Predicted binding of nanobody variants to Mini-ribonuclease 3 from Bacillota

The target is Mini-ribonuclease 3 from Bacillota, and the binder is a nanobody; residues are numbered sequentially along each chain shown.

Target sequence: MFFKDLHIKDIADIPVLSLAYIGDAVYDLYVREHLLAKGCFKPTDLHKMAVVYVNAKGQKQSLMKIMDILTEKELNCVQRGRNAKPRSKPKNADAADYSYATALEALVGYLYINKEYERLDYLLGIMLDI

Starting nanobody sequence: QVQLQESGGGLVQAGGSLRLSCATSTHISNRYSMAWFRQAPGKEREFVAVLIQQVDFTDYANSVKNRFTISRDNAKNTVYLQMNSLKPEDTAVYYCAAKDLGKRSKDPANVDNWGQGTQVTVSS

Co-folded model of the target and the binder:
Amino acid sequence: MFFKDLHIKDIADIPVLSLAYIGDAVYDLYVREHLLAKGCFKPTDLHKMAVVYVNAKGQKQSLMKIMDILTEKELNCVQRGRNAKPRSKPKNADAADYSYATALEALVGYLYINKEYERLDYLLGIMLDI
Amino acid sequence: QVQLQESGGGLVQAGGSLRLSCATSTHISNRYSMAWFRQAPGKEREFVAVLIQQVDFTDYANSVKNRFTISRDNAKNTVYLQMNSLKPEDTAVYYCAAKDLGKRSKDPANVDNWGQGTQVTVSS
Repeated sequence: MFFKDLHIKDIADIPVLSLAYIGDAVYDLYVREHLLAKGCFKPTDLHKMAVVYVNAKGQKQSLMKIMDILTEKELNCVQRGRNAKPRSKPKNADAADYSYATALEALVGYLYINKEYERLDYLLGIMLDI
Repeated sequence: QVQLQESGGGLVQAGGSLRLSCATSTHISNRYSMAWFRQAPGKEREFVAVLIQQVDFTDYANSVKNRFTISRDNAKNTVYLQMNSLKPEDTAVYYCAAKDLGKRSKDPANVDNWGQGTQVTVSS
């Protein structure tokens, strides 16, 4: 057990950008663990490969792979993430790519916070099957 | 539950264009993905295009990509398939389809509601 079973009250009130903040960490952890499982052990290689998935373009591409199988609630979360207005954007990132990246992170955060671990593992598996 | 009615099929010469329409019996903005499938003589029903309006997601079969465009007019409860640069290989019965969210649109087994179909014939 990684943590005690934490209780978060009023999950429905969590702002979508806060869900994306949590989802960023969860997605990054999963990507790195998955790369280790594939035998990518050297730190420089691990970092290099992880960046491909966790940058805005990579996250948009990953979201497109699963968009067709999302439920109504999950699509609502994606829509909220796309419509969110971030305070700043990386100058080298396309605005549409950043919107979709935020949507993916919000979805991952939503599933993680709601303890939908089987669903989350299923979707992450599809996104990373390259 | 939802009724789908296609129109706009017909005979067209190769290189021509057609616009198919699919009228829906009710407002179905965010309950369904909407798709087009087609069935050529002697072949299985195959995926053509899908639209998930809530997130502006569209996808296409490789054989029609960049020639066909799926779109929706919410005011008219109508889904469209604009077909340009038509080829004889596009000859088929075209079906409008509505599918509950959460399963692959490319698999016809996941479709909940089918229209009756409209014939498109592309002559050489």

Every structure and every binding outcome described here comes from computation, not from measurement, and should be read as a prediction.

The first candidate carries two mutations in the binder's CDR3 loop, R104P and D107Y. The R104P, D107Y variant is predicted to show stronger binding than the starting design. Arg104 packs against the target's Ile69, and Pro104 keeps that contact, while residue 107 has no steady target contact in either form. The listed contacts therefore do not explain the gain, and the two mutations cannot be separated. Both are carried forward, and this candidate becomes the current lead.

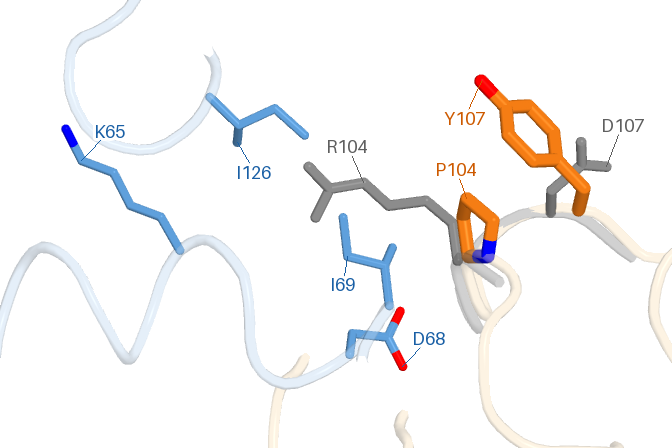
Close-up of R104P and D107Y, with the old side chains in gray, the new ones in orange and target residues Lys65, Asp68, Ile69 and Ile126 in blue. Only one of the repeated predictions is pictured each time, with dashes for its possible hydrogen bonds; the text counts only contacts that most of the models share.

The next candidate changes the same CDR3 position again, with P104V. Scoring P104V suggests much poorer predicted binding to the target than the current lead has. Val104 still packs against the target's Ile69, as Pro104 does, so the loss does not show in the contacts. Proline restricts the backbone more than valine does, and the loop may depend on that stiffness. Pro104 stays.

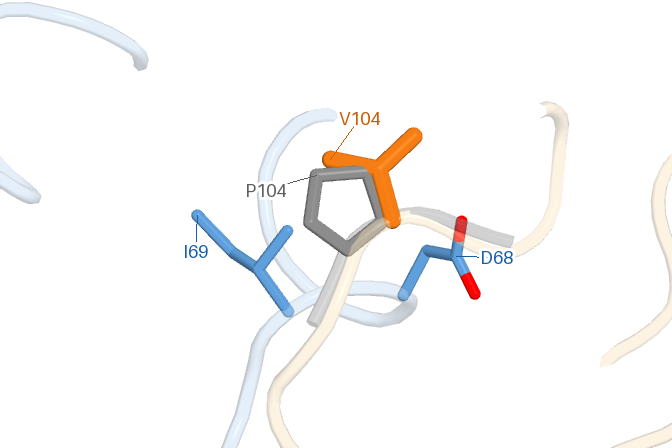
Close-up of P104V, with target residues Asp68 and Ile69 drawn.

L101F, also in CDR3, is set against the current lead, and its predicted binding to the target is found to be superior. Leu101 packs against the target's Glu72 and Leu75; Phe101 covers these and Thr71 as well, probably because its side chain is larger. Contacts in CDR2 shift too. The binder's Val55 gains a backbone hydrogen bond to the target's Tyr100, and its Asp56 gains packing and a salt bridge with Arg82. In exchange, Gln54 gives up its packing on Leu75 and its hydrogen bonds to Gln79. The mutation is kept, and the lead now carries Phe101.

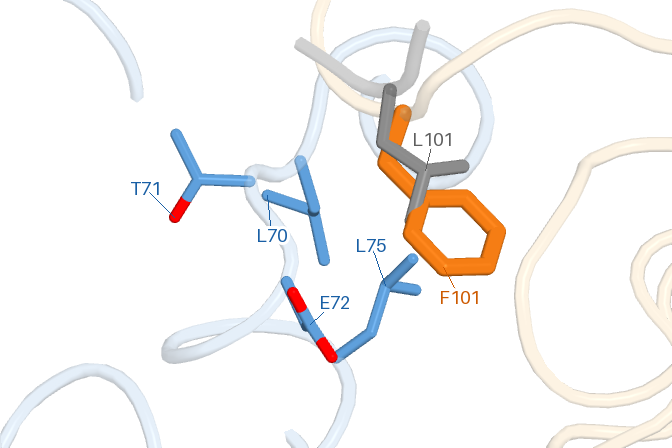
Close-up of L101F, with target residues Leu70, Thr71, Glu72 and Leu75 drawn.

Two CDR2 mutations, Q54F and F57V, come together in the next candidate. The Q54F, F57V variant is predicted to show far weaker binding than the current lead. In the lead, Gln54 packs against the target's Gln79, and Phe57 lies against Met64, Met67 and Asp68. The model does not place the variant reliably, so its new contacts cannot be described. Valine is much smaller than phenylalanine and may fill the space beside the two methionines poorly, but the pair does not show which mutation does the harm. Neither is kept.

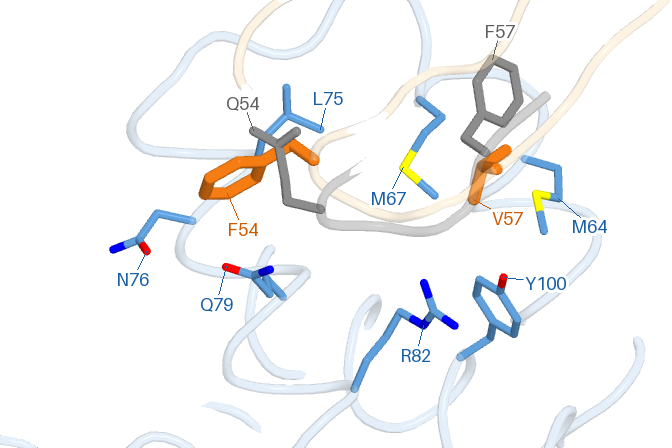
Close-up of Q54F and F57V, with target residues Met64, Met67, Leu75, Asn76, Gln79, Arg82 and Tyr100 drawn.

The following candidate combines I52V in CDR2 with S105K in CDR3. Scoring I52V, S105K suggests much poorer predicted binding to the target. Ile52 packs against the target's Leu75, and Ser105 makes two hydrogen bonds to Asp68, one from its backbone and one from its side chain. No dependable placement is predicted for the variant. I52V is a modest trim of a greasy side chain, whereas S105K puts a long one where a small one sat, so size at 105 is a plausible cause, though not an isolated one. The lead is unchanged.

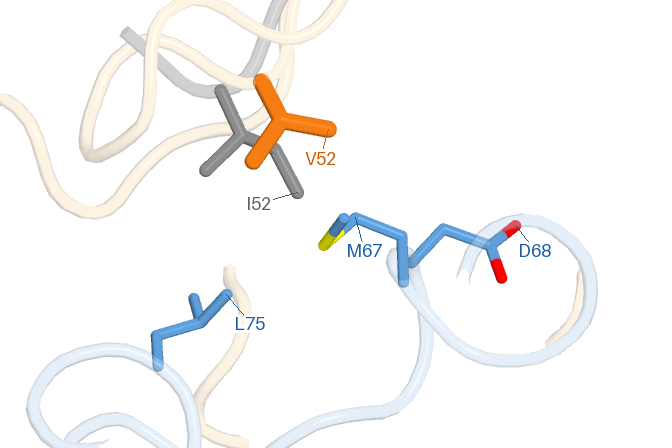
Close-up of I52V, with target residues Met67, Asp68 and Leu75 drawn.

V55L and D56G, neighbors in CDR2, are set against the current lead together, and their predicted binding to the target is found to be far inferior. Val55 packs against the target's Met67, Leu75, Val78 and Gln79, and its backbone hydrogen-bonds to Arg82 and Tyr100. Asp56 packs on Arg82 and forms a salt bridge with it. Glycine has no side chain to carry that charge, which probably contributes to the loss; the share owed to the bulkier leucine is unknown, and the variant's own pose is uncertain. Both mutations are dropped.

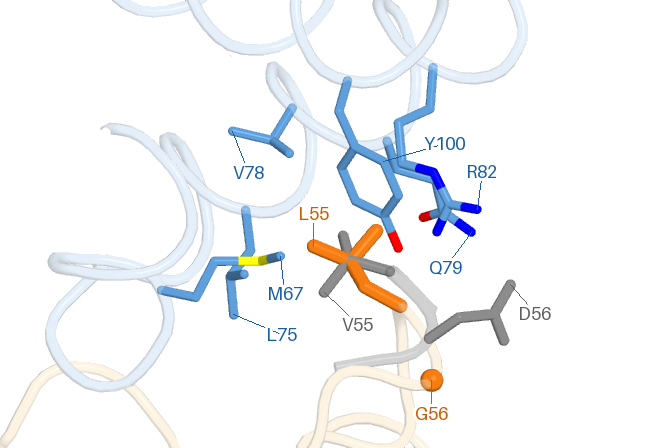
Close-up of V55L and D56G, with target residues Met67, Leu75, Val78, Gln79, Arg82 and Tyr100 drawn.

The next candidate places two prolines in CDR2, I52P and V55P. The I52P, V55P variant is predicted to show far weaker binding than the current lead. Ile52 contacts the target's Leu75, and Val55 combines broad packing with backbone hydrogen bonds to Arg82 and Tyr100. Proline lacks the backbone N–H of other residues and is rigid, so it may upset these contacts, but the variant has no trustworthy modelled pose to confirm it. The lead keeps Ile52 and Val55.

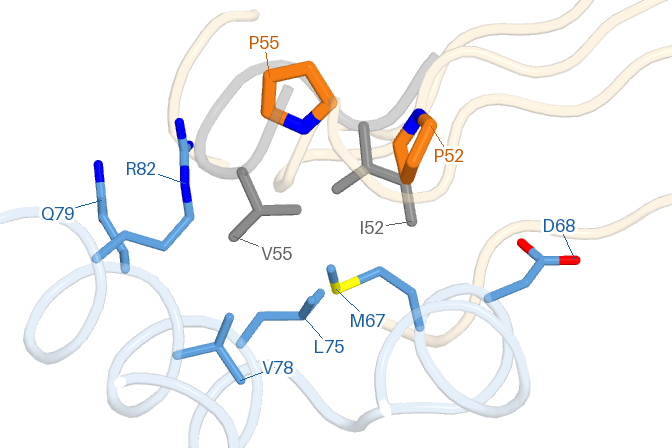
Close-up of I52P and V55P, the variant laid onto the earlier design's pose, with target residues Met67, Asp68, Leu75, Val78, Gln79 and Arg82 drawn.

G102D is a single mutation in CDR3. Scoring G102D suggests much poorer predicted binding to the target. Gly102 makes a backbone-to-backbone hydrogen bond with the target's Leu70. Aspartate adds a charged side chain where there was none, and that bulk or charge may be hard to fit this close to the target. The contacts of Asp102 are not predicted with confidence. Gly102 remains.

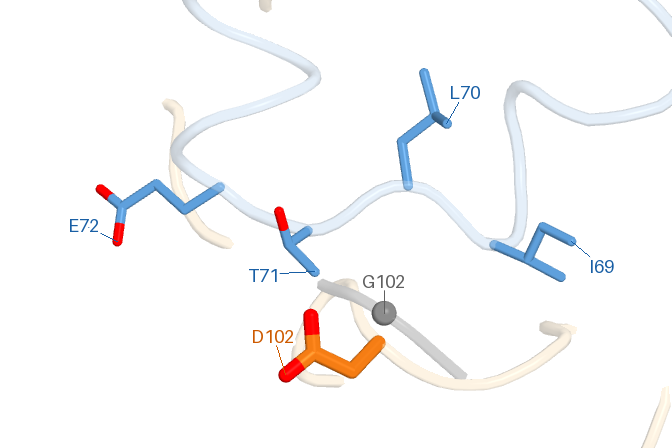
Close-up of G102D, with target residues Ile69, Leu70, Thr71 and Glu72 drawn.

F101V returns to the CDR3 position that already holds a mutation. It is set against the current lead, and its predicted binding to the target is found to be indistinguishable. Val101 still packs on the target's Glu72 and Leu75 but loses Thr71. The binder's Gln54 regains packing on Leu75 and hydrogen bonds to Gln79, while Val55 loses its bond to Tyr100 and Asp56 its contacts with Arg82. These gains and losses may roughly offset each other. With no predicted advantage, F101V is not adopted.

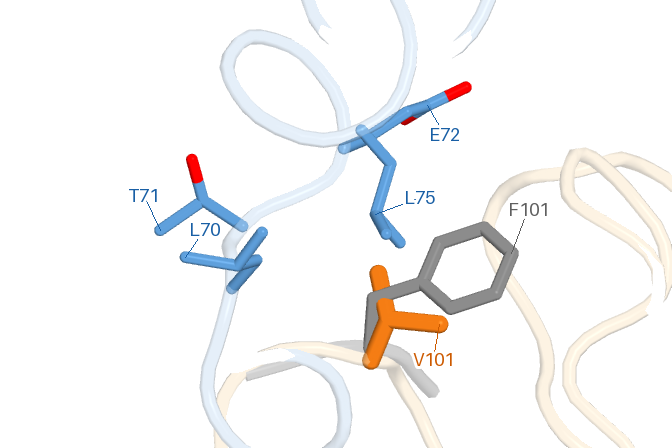
Close-up of F101V, with target residues Leu70, Thr71, Glu72 and Leu75 drawn.

The next candidate joins D56Q in CDR2 to S105E in CDR3. The D56Q, S105E variant is predicted to show far weaker binding than the current lead. Asp56 pairs with the target's Arg82, and glutamine, being neutral, cannot form that salt bridge. Ser105 hydrogen-bonds to the target's Asp68, and glutamate would bring a second negative charge beside it. Either change could plausibly hurt, and the pair does not tell them apart; no reliable pose is available. The lead stands.

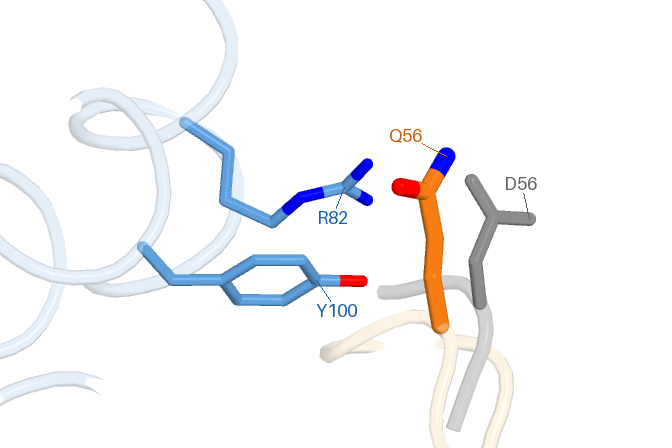
Close-up of D56Q, the variant laid onto the earlier design's pose, with target residues Arg82 and Tyr100 drawn.

F101V is then tried again in CDR3, now with K103E. Scoring F101V, K103E suggests poorer predicted binding to the target, a plain loss rather than a large one. The contact changes match those of F101V alone, which is predicted to be on par with the lead, so K103E is the likelier source of the drop. Residue 103 only grazes the target's Asp68 in both forms, but replacing a positive charge with a negative one near an acidic residue is probably unfavorable. Phe101 and Lys103 stay.

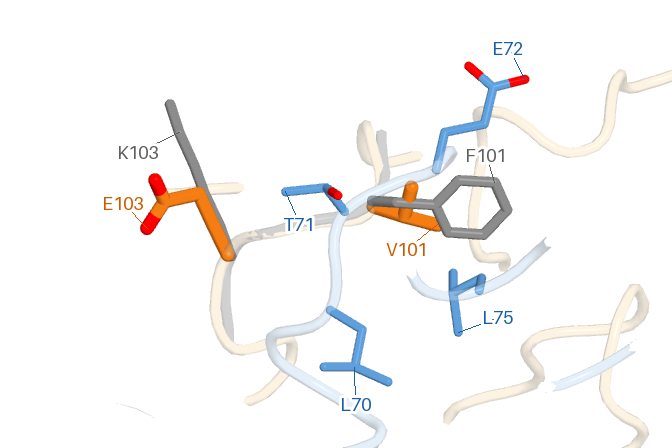
Close-up of F101V and K103E, with target residues Leu70, Thr71, Glu72 and Leu75 drawn.

K99P lies near the start of CDR3. It is set against the current lead, and its predicted binding to the target is found to be far inferior. Lys99 touches the target's Asp68 only lightly; Pro99 has no steady contact, and the binder's Phe101 loses its packing on Thr71. These are small changes for so large a loss. Losing a positive charge near Asp68 may contribute, as may proline's rigidity. Lys99 is retained.

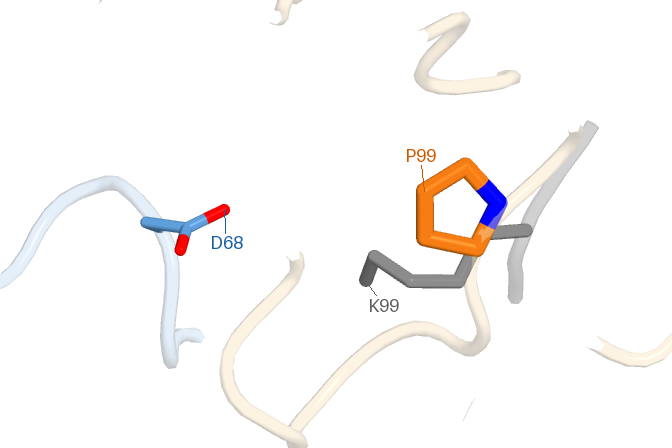
Close-up of K99P, with target residue Asp68 drawn.

S105L tests the CDR3 serine position with a single mutation. The S105L variant is predicted to show far weaker binding than the current lead. Ser105 makes both backbone and side-chain hydrogen bonds to the target's Asp68. Leucine's side chain is nonpolar and cannot form the second of these, which likely explains at least part of the loss, although the variant's pose is not predicted with confidence. Ser105 is kept.

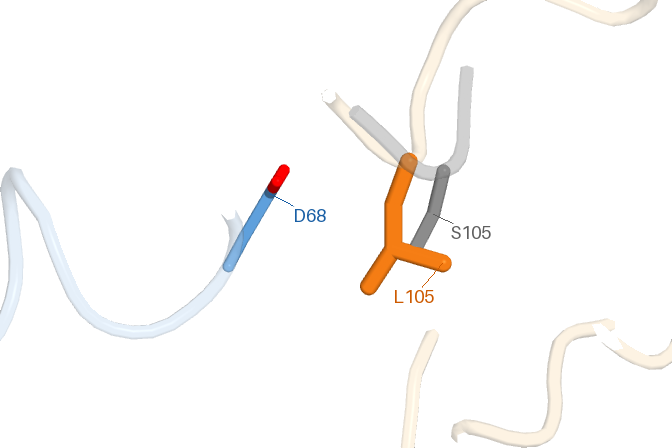
Close-up of S105L, with target residue Asp68 drawn.

The next candidate pairs K99S with G102P, both in CDR3. Scoring K99S, G102P suggests much poorer predicted binding to the target. Serine removes the positive charge that sits near the target's Asp68, and proline replaces the glycine whose backbone bonds to Leu70. Proline has no backbone N–H and little flexibility, so it may suit this position badly, but the two effects are not separated and the model offers no firm pose. Neither mutation is carried forward.

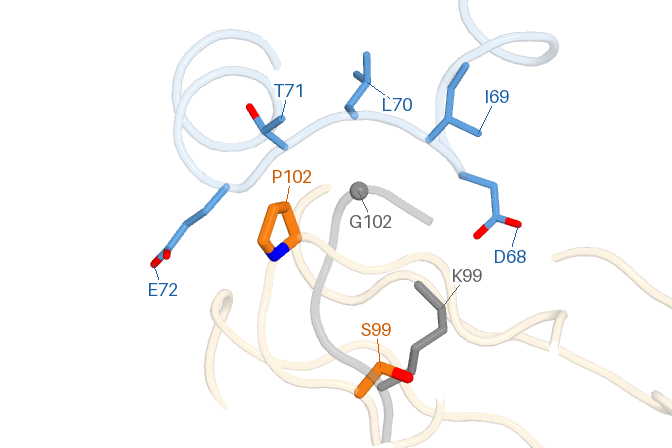
Close-up of K99S and G102P, the variant laid onto the earlier design's pose, with target residues Asp68, Ile69, Leu70, Thr71 and Glu72 drawn.

S105A and Y107E, again in CDR3, are set against the current lead, and their predicted binding to the target is found to be far inferior. Ala105 keeps the backbone hydrogen bond to the target's Asp68 but loses the side-chain one, since alanine has no hydroxyl group. Residue 107 has no steady target contact before or after. In CDR2, Gln54 gains a backbone hydrogen bond to Gln79, while Val55 loses its bond to Tyr100 and Asp56 its packing on Arg82. The missing hydroxyl is a likely contributor, though Y107E may also matter. The lead does not change.

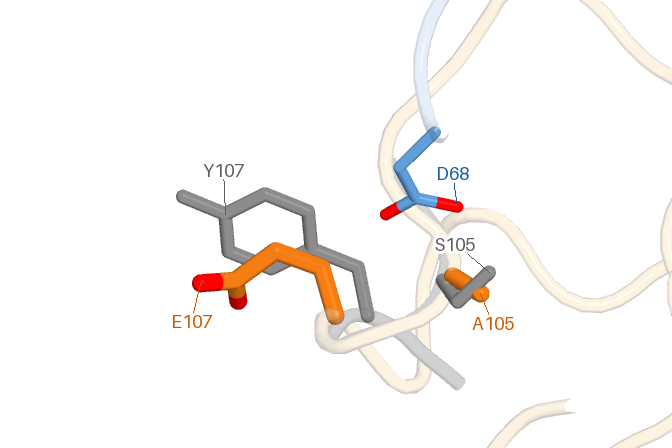
Close-up of S105A and Y107E, with target residue Asp68 drawn.

Q54M in CDR2 is combined with D100R in CDR3. The Q54M, D100R variant is predicted to show stronger binding than the current lead. Gln54 packs only on the target's Gln79, whereas Met54 packs on Leu75, Asn76 and Gln79 and adds a backbone hydrogen bond to Gln79. The binder's Ile52 also gains packing on Met67. Methionine's long, nonpolar side chain probably suits the surface around Leu75. Residue 100 has no steady target contact in either form, so any part played by D100R is unexplained. Both mutations are adopted, giving a new lead.

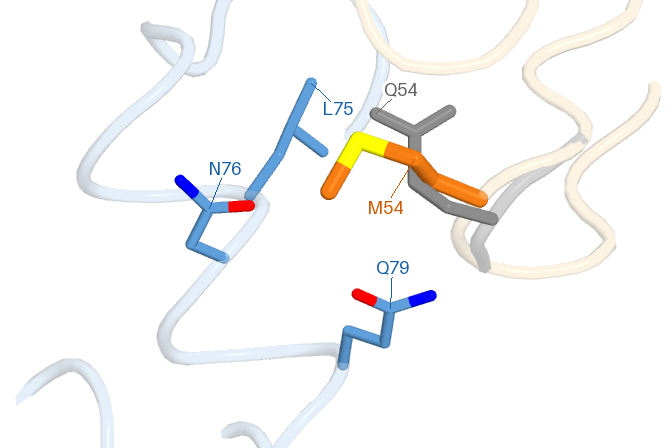
Close-up of Q54M, with target residues Leu75, Asn76 and Gln79 drawn.

Another candidate pairs F57E in CDR2 with G102S in CDR3. Scoring F57E, G102S suggests much poorer predicted binding to the target. Phe57 packs against the target's Met64, Met67 and Asp68, and glutamate would put a negative charge among nonpolar side chains and near an acidic one. Gly102 holds its backbone bond to Leu70, and serine adds a side chain there. Either could contribute, but the variant has no confident placement and the effects remain joined. Both mutations are rejected.

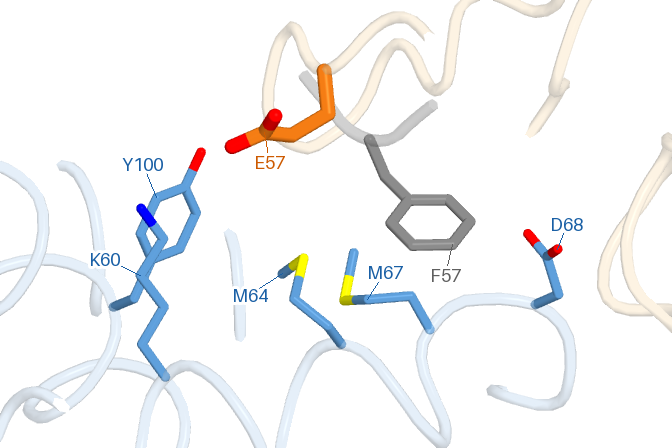
Close-up of F57E, with target residues Lys60, Met64, Met67, Asp68 and Tyr100 drawn.

The overall best is therefore the candidate with Q54M and D100R added to R104P, D107Y and L101F. Its predicted binding is far stronger than that of the starting design, and its interface is modelled with confidence.

Final nanobody sequence: QVQLQESGGGLVQAGGSLRLSCATSTHISNRYSMAWFRQAPGKEREFVAVLIQMVDFTDYANSVKNRFTISRDNAKNTVYLQMNSLKPEDTAVYYCAAKRFGKPSKYPANVDNWGQGTQVTVSS

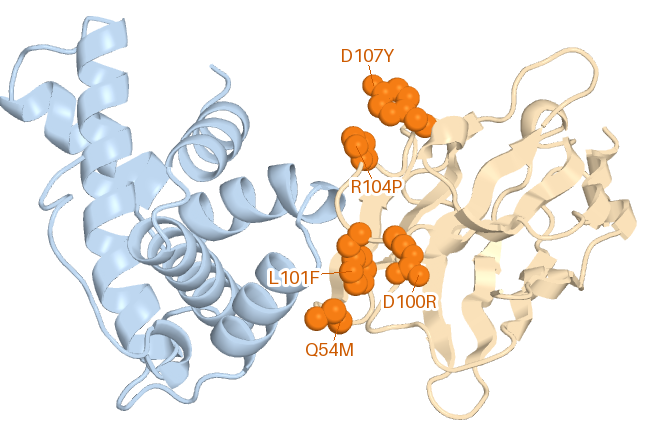
The whole final complex, with the target in pale blue, the binder in pale orange and the side chains that differ from the start shown as orange spheres.

Taken together, the predictions favor a binder that meets this target with a largely nonpolar CDR2 and a CDR3 that combines nonpolar packing with hydrogen bonds. In CDR2, Ile52, Met54, Val55 and Phe57 cover a surface built around the target's Met67, Leu75 and Gln79. Methionine at 54 appears in the best design, while phenylalanine there is tested only alongside F57V, in a candidate predicted to be far worse. Phe57 seems to need its large aromatic side chain, though both of its replacements are tested with a second mutation. The same doubt applies to keeping Ile52 and Val55, and to keeping an acidic residue at 56 to pair with the target's Arg82.

In CDR3 the evidence is firmer at several positions. Position 101 wants a nonpolar side chain, with phenylalanine and valine predicted to be equivalent. Position 102 favors glycine, since aspartate alone is predicted to be very damaging. Position 104 favors proline over valine, for reasons the contacts do not show. Position 105 favors serine, small and able to hydrogen-bond to the target's Asp68; leucine alone is predicted to be far worse there, as are lysine, glutamate and alanine in combinations. Near that same aspartate, the predictions favor keeping Lys99 and Lys103 and avoiding added negative charge.